# Mutating a Minibinder Against a Plant Glutaredoxin Domain

The target is a glutaredoxin domain-containing protein from Asteraceae.

Target sequence: MRFSTSVPNDPDTHDDFKPTNKLENSQLTLKDIVEQDVKDNHVMIYMKGDPEQPRCGFSSLAVRVLSEYRVPIHSRNILEDPELKNAVKSFSMWPTFPQIFINGEFIGGSDIILNMHQNGELKEKIKATPSE

Starting minibinder: QSFLNARQRRIFARYYRMMNMYREFMGELTPEVYESMLDDAYEELTEQEPISKEEFLRLWEEFVKEQQ

Here is the predicted structure of the unmutated complex.
Amino acid sequence: MRFSTSVPNDPDTHDDFKPTNKLENSQLTLKDIVEQDVKDNHVMIYMKGDPEQPRCGFSSLAVRVLSEYRVPIHSRNILEDPELKNAVKSFSMWPTFPQIFINGEFIGGSDIILNMHQNGELKEKIKATPSE
Amino acid sequence: QSFLNARQRRIFARYYRMMNMYREFMGELTPEVYESMLDDAYEELTEQEPISKEEFLRLWEEFVKEQQ
């Protein structure tokens, strides 16, 4: 069973993009990439920079927390791709980075995973089987 | 007093707490990292509210004084 960390409700936020032009079609294509990323990778992070060179304090904090668990981390650098940045924000319904997904579930940002690390919940999330 | 609306206060409180958590976990909060975190707070705030960076920094400074 997946642990659900739902983004707080905004009304009618079920992929609210209206496919009416080329830019919105690019977002739909990137939505497929994001869906594949989070399904294929046990720990997925969208961040400023990459794990070897984080470009923002919160991204570096997230990487440092995740590194304690010695599991593979797949990442994408949203500073290189503003359209990807927008696609991820729409996918999670969350406006800031980093954004961490575990077993396909959006967990939160740096503050959330640090709290979960300190109370033992992150260990349990990461240990859950990928096929849940 | 209430120099911040409810949303601004919620965001400022969250980022102030996150900076403290960063300092505790990472061992220090350098000026470069501090400024990057303020930039993130400004970006989040301006998602829904027009405010100049100058006014944002003034309000942040007042908020920090309240916490001390």

Every structure and binding outcome here is computed, not measured.

## 1. M26->Q and D40->K

What happens if the starting binder, our first template, takes M26->Q in helix 1 and D40->K in helix 2? Computed binding goes down sharply. In the template, M26 rests against the target's L61 and R64, while D40 pairs with target K48 and touches F58. The mutant cannot be placed reliably. Lysine may repel K48, but glutamine also gives up a hydrophobic side chain, so neither mutation can be singled out.

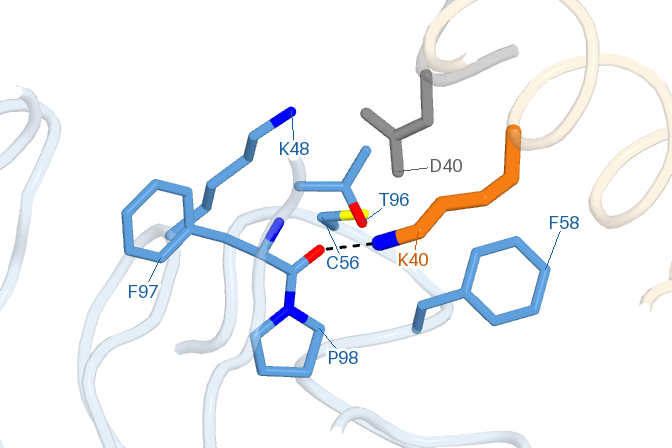
D40->K, with the old side chain in gray, the new in orange, and target residues including K48 and F58 in blue. Each close-up shows one of several predicted models, with close polar atoms joined by dashes; the discussion ignores those that don't recur across predictions.

## 2. F25->H and D40->E

How about F25->H with D40->E, keeping a ring and a negative charge? The pair is predicted to be very harmful. Binder F25, in helix 1, sits among the target's L61, R64, V65, L114 and H117, and the mutant yields no trustworthy complex. Histidine may be too polar for this largely hydrophobic patch, or glutamate too long for the salt bridge to target K48.

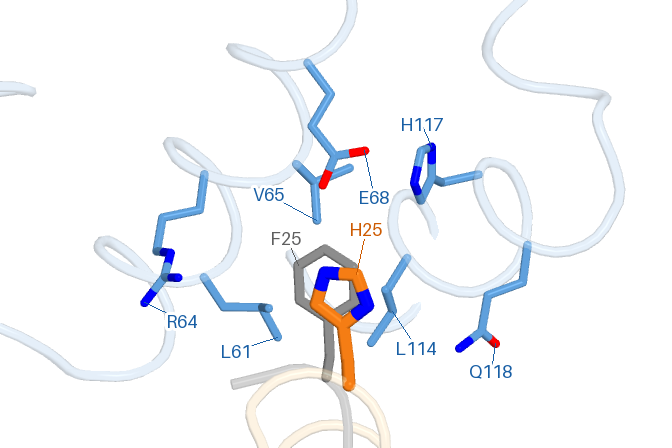
F25->H beside target residues including L61, V65, L114 and H117.

## 3. R14->S and E44->D

What comes of shortening two side chains with R14->S and E44->D? Computed binding drops steeply. Binder R14, in helix 1, forms a salt bridge with target D111, and binder E44, in helix 2, leans on target T96. Serine cannot supply that bridge, but the mutant's placement is uncertain and either mutation could be responsible.

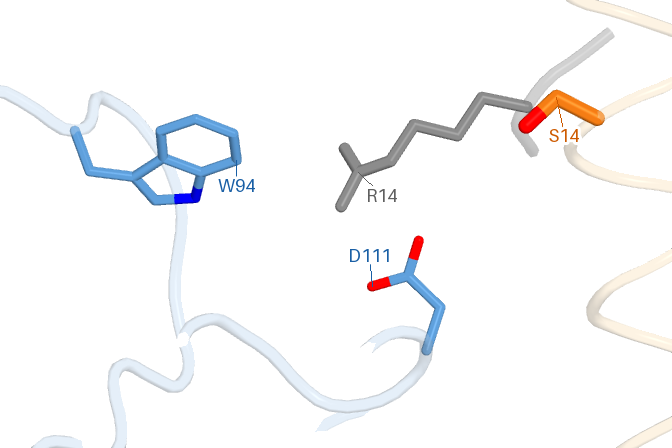
R14->S with target W94 and D111.

## 4. M37->Q

What does M37->Q, similar in size but more polar, do in helix 2? It is predicted to be harmful. Methionine covers target G57 and F58, whereas glutamine reaches only F58. Elsewhere, binder R14 loses its bridge to target D111, F25 its contact with target H117, and S36 its hydrogen bond to the target's G57 backbone. Methionine may therefore help seat the whole binder.

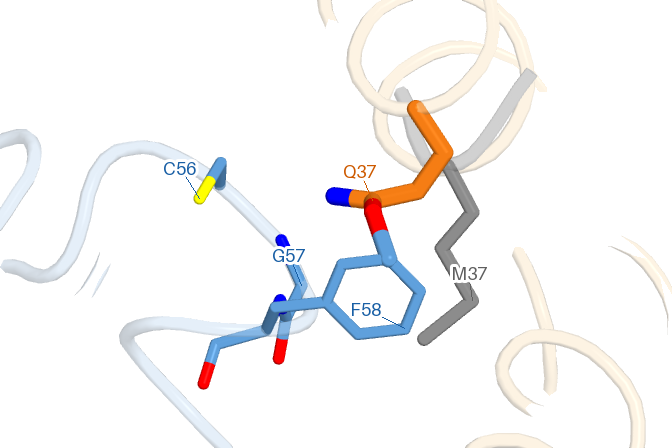
M37->Q with target C56, G57 and F58.

## 5. F25->V

How does a small hydrophobic residue fare, as in F25->V? Computed binding goes far down. With no dependable model of this complex, we can only infer that valine is too short to span the target patch from L61 to H117 as the ring does.

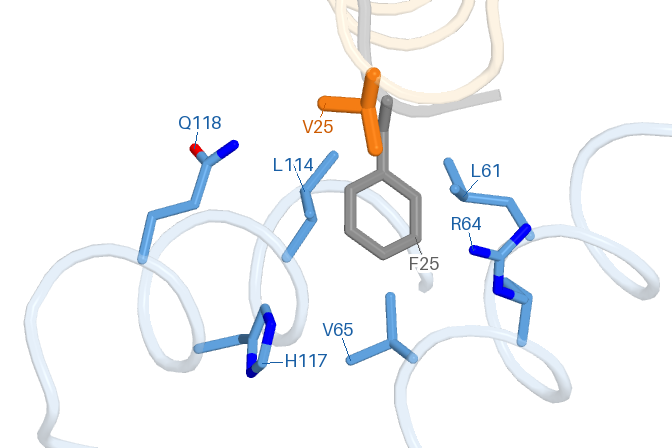
F25->V laid onto the template's pose, near target L61, V65, L114 and H117.

## 6. F25->Y

And if the ring gains a hydroxyl through F25->Y? This is predicted to be helpful, and the mutant becomes the template. Tyrosine stays against target L61, V65, L114 and H117, though it loses touch with R64. Its hydroxyl may suit the patch's polar rim, but the contacts alone do not explain the gain.

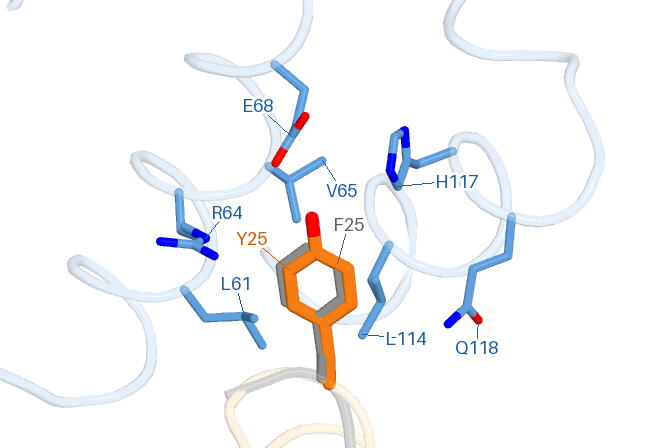
F25->Y among target residues including L61, R64, L114 and H117.

## 7. E47->D

What does the shorter acid of E47->D do in helix 2? It is predicted to be harmless, and the template keeps E47. Glutamate forms a salt bridge with target K89, which aspartate only grazes, suggesting that this bridge contributes little.

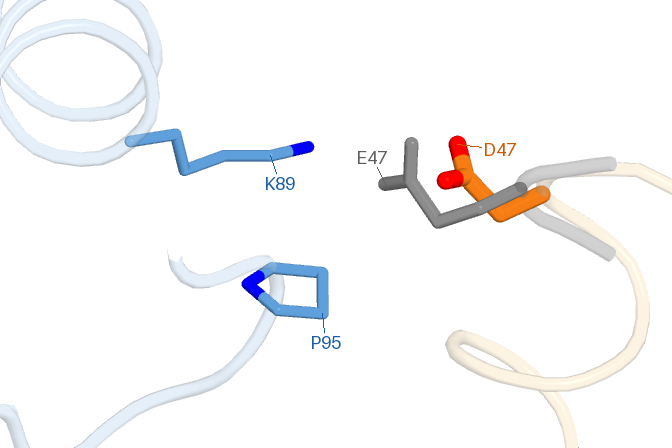
E47->D with target K89 and P95.

## 8. R14->M

What if R14->M keeps a long side chain but removes its charge? Computed binding goes down. In this template, arginine lies against target W94 and pairs with D111, while methionine holds on to neither. The positive charge probably anchors the side chain there.

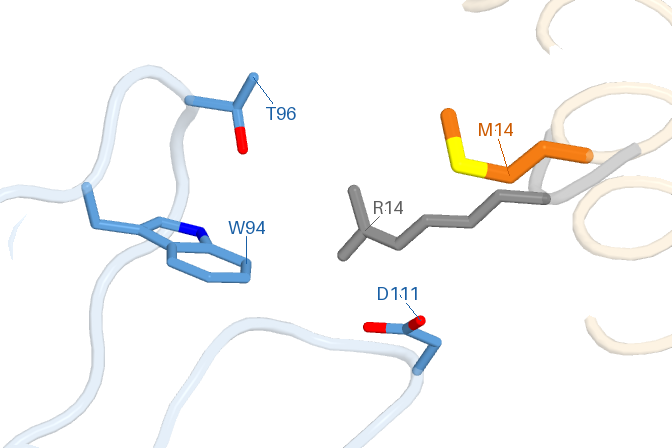
R14->M with target W94, T96 and D111.

## 9. V33->Q

How does helix 2 respond to the longer, polar side chain of V33->Q? Computed binding stays about level, so V33 remains. Valine merely brushes target G57 and glutamine makes no lasting contact, so little seems to be lost or gained.

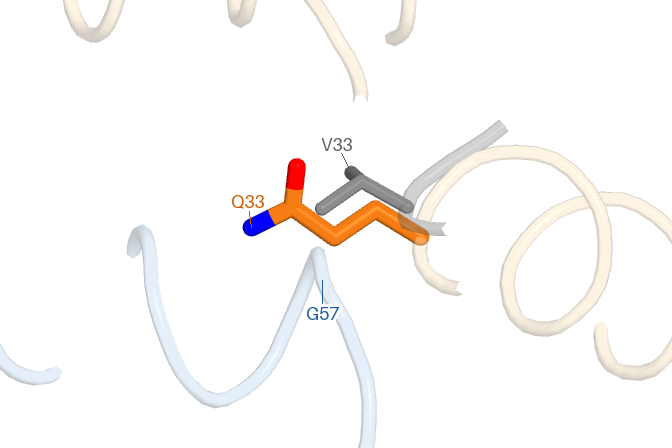
V33->Q with target G57.

## 10. E43->I

What follows when E43->I trades an acid in helix 2 for a branched hydrocarbon? The mutation is predicted to be very harmful. Glutamate bridges the target's K48 and K85, whereas isoleucine does not engage the target. Those lysines likely need a negative partner.

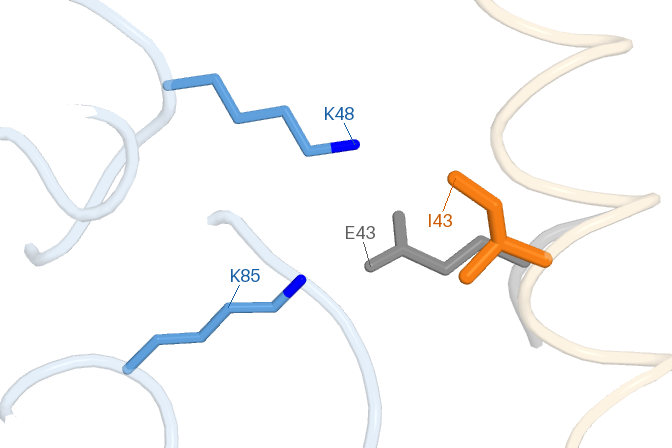
E43->I with target K48 and K85.

## 11. E44->T

What about removing the neighboring acid with E44->T? Computed binding goes up, and T44 joins Y25 in the template. Both side chains lie against target T96, so the contacts offer no clear reason. Unlike E43, this glutamate has no salt bridge with the target to lose.

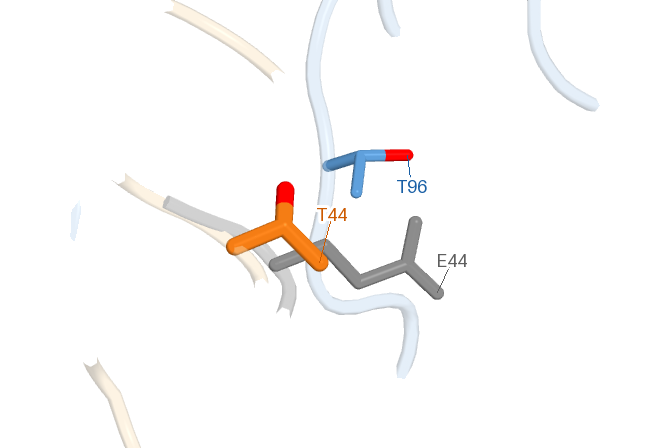
E44->T with target T96.

## 12. E43->F

How does an aromatic ring do, introduced by E43->F? Computed binding falls a long way. The bridges to target K48 and K85 vanish, and the ring finds no stable contact instead. Since isoleucine fares similarly despite its different shape, the missing charge is the likely cause.

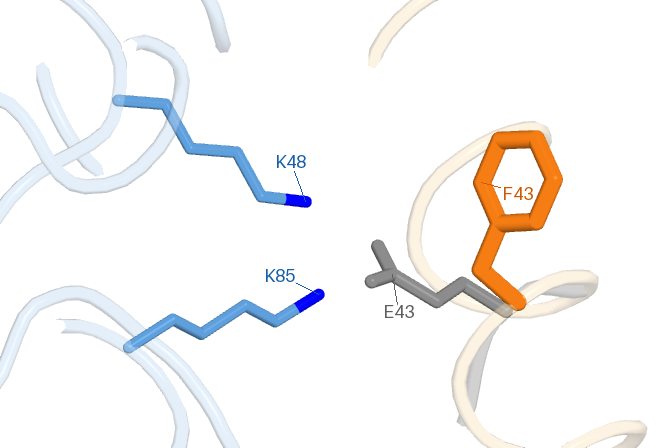
E43->F with target K48 and K85.

## 13. Q8->M and M21->R

What do Q8->M and M21->R do together in helix 1? They are predicted to be helpful, and both enter the template. Position 8 makes no persistent target contact before or after. M21 lies on target D111 and L114, while R21 keeps L114 and hydrogen-bonds to target N115 and Q118.

Elsewhere, binder M18 now touches target S110 and binder Y22 hydrogen-bonds to target S60, although binder D40 leaves target C56. Arginine's hydrocarbon stem and polar tip plausibly suit this mixed surface, but no mutant separates its effect from that of M8.

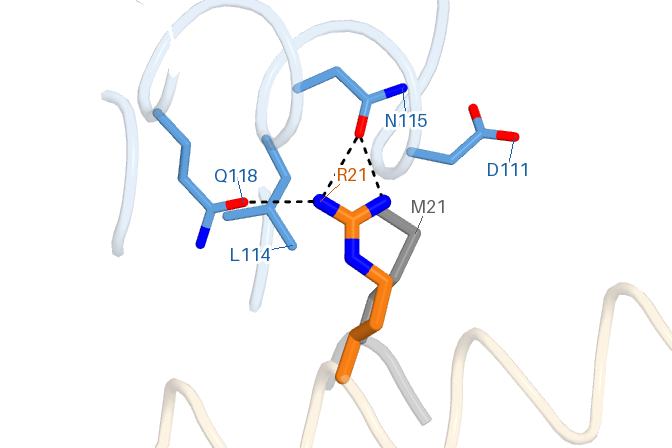
M21->R with target D111, L114, N115 and Q118.

## 14. M18->E

What happens when M18->E adds an acid to helix 1? It is predicted to be harmless, and the template retains M18. Glutamate preserves methionine's contacts with target F58 and D111, loses S110, and puts its negative charge near that of D111. We might expect repulsion, and the contacts do not explain why it is tolerated.

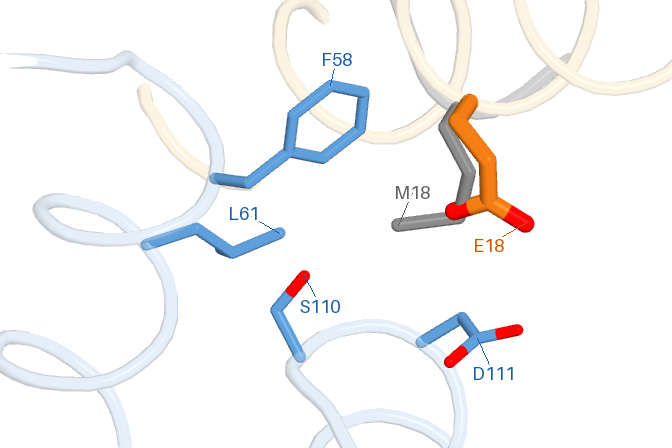
M18->E with target F58, L61, S110 and D111.

## 15. V33->D

And an acid in helix 2, through V33->D? Here computed binding goes down. Aspartate makes fuller contact with target G57 than valine does, but binder Y22 loses its hydrogen bond to target S60. Because glutamine is tolerated in an earlier template, the trouble may be aspartate's charge or shape rather than polarity itself.

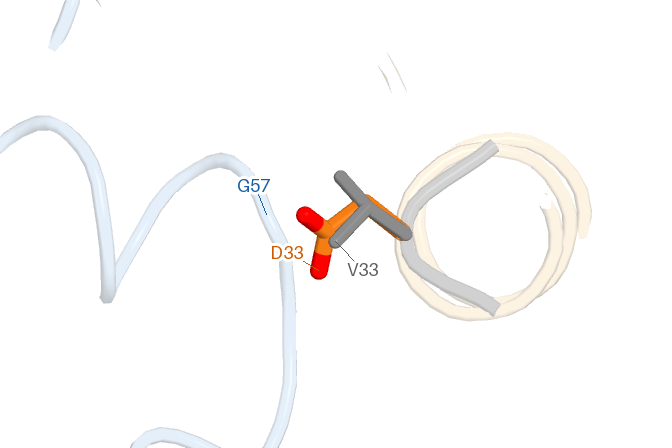
V33->D with target G57.

## 16. R17->H

What is the effect of R17->H in helix 1? Computed binding is essentially unchanged, and R17 stays. Although this arginine pairs with target D111 in the starting design, it has no lasting target contact in the current template. Neither does histidine, which probably explains the indifference.

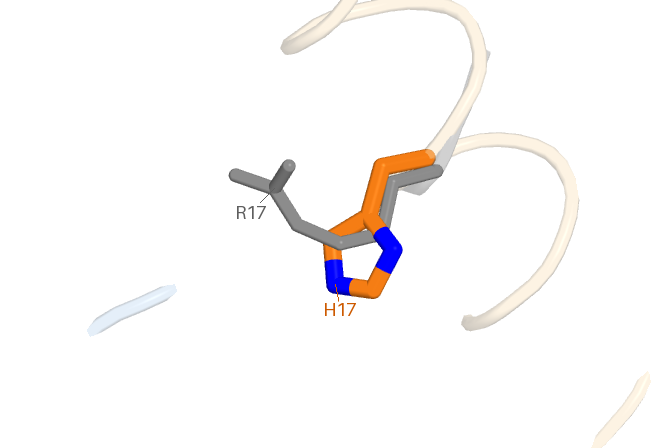
R17->H, with no target residue near enough to draw.

## 17. M37->Q

How does M37->Q fare now that the template has changed? It is predicted to be very harmful. Glutamine this time keeps both target G57 and F58, yet binder D40 loses contact with F58, and target D111 switches its salt bridge from binder R14 to R21. In both templates the mutation disturbs other contacts, suggesting that a polar amide seats poorly on this surface.

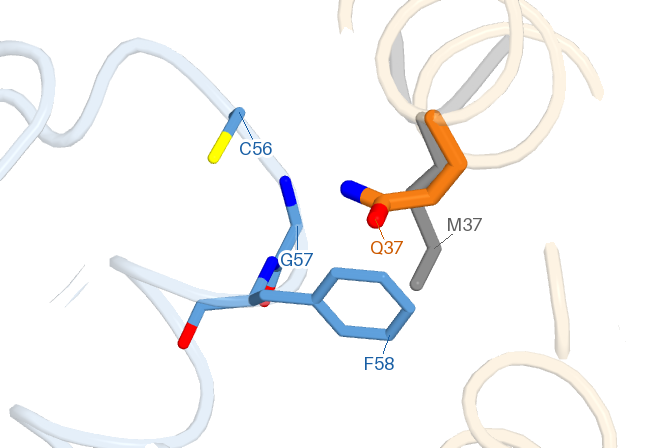
M37->Q with target C56, G57 and F58, the old binder laid onto the new pose.

## What does this target want?

The best design carries Q8->M, M21->R, F25->Y and E44->T, and its computed binding is far above that of the start.

Final sequence: QSFLNARMRRIFARYYRMMNRYREYMGELTPEVYESMLDDAYETLTEQEPISKEEFLRLWEEFVKEQQ

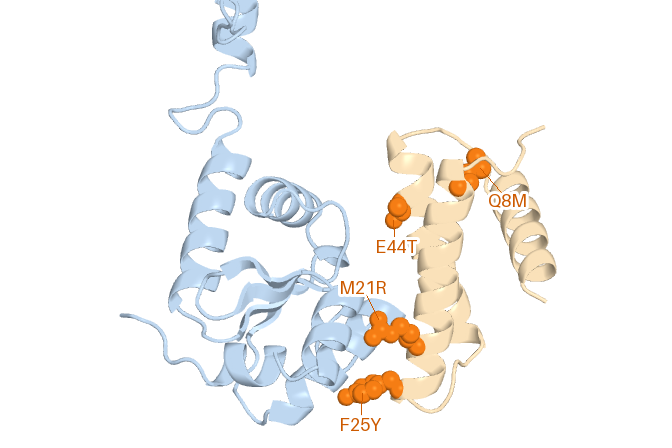
The final complex, with the target pale blue, the binder pale orange, and side chains that differ from the start as orange spheres.

On binder helix 1, the predictions favor a large aromatic ring at position 25, with tyrosine the best tried. In the final model it lies among target L61, R64, V65, L114 and H117 and hydrogen-bonds to H117. They also favor arginine at 14, facing target D111. Arginine at 21, tested only alongside M8, reaches target N115 and Q118. Binder Y15, M18, Y22 and M26 complete the packing around target F58 and L61.

On helix 2, they favor hydrophobic methionine at 37, over target G57 and F58, and an acid at 43, between target K48 and K85. Threonine is preferred to glutamate at 44. Binder S36 bonds to the target's G57 backbone and binder D40 pairs with target K48, though neither is tested alone. Binder positions 17, 18 and 47 tolerate the substitutions tried.

The predictions argue against shrinking binder position 25 to valine, replacing the charges at 14 or 43 with hydrophobic side chains, and placing glutamine at 37 or aspartate at 33.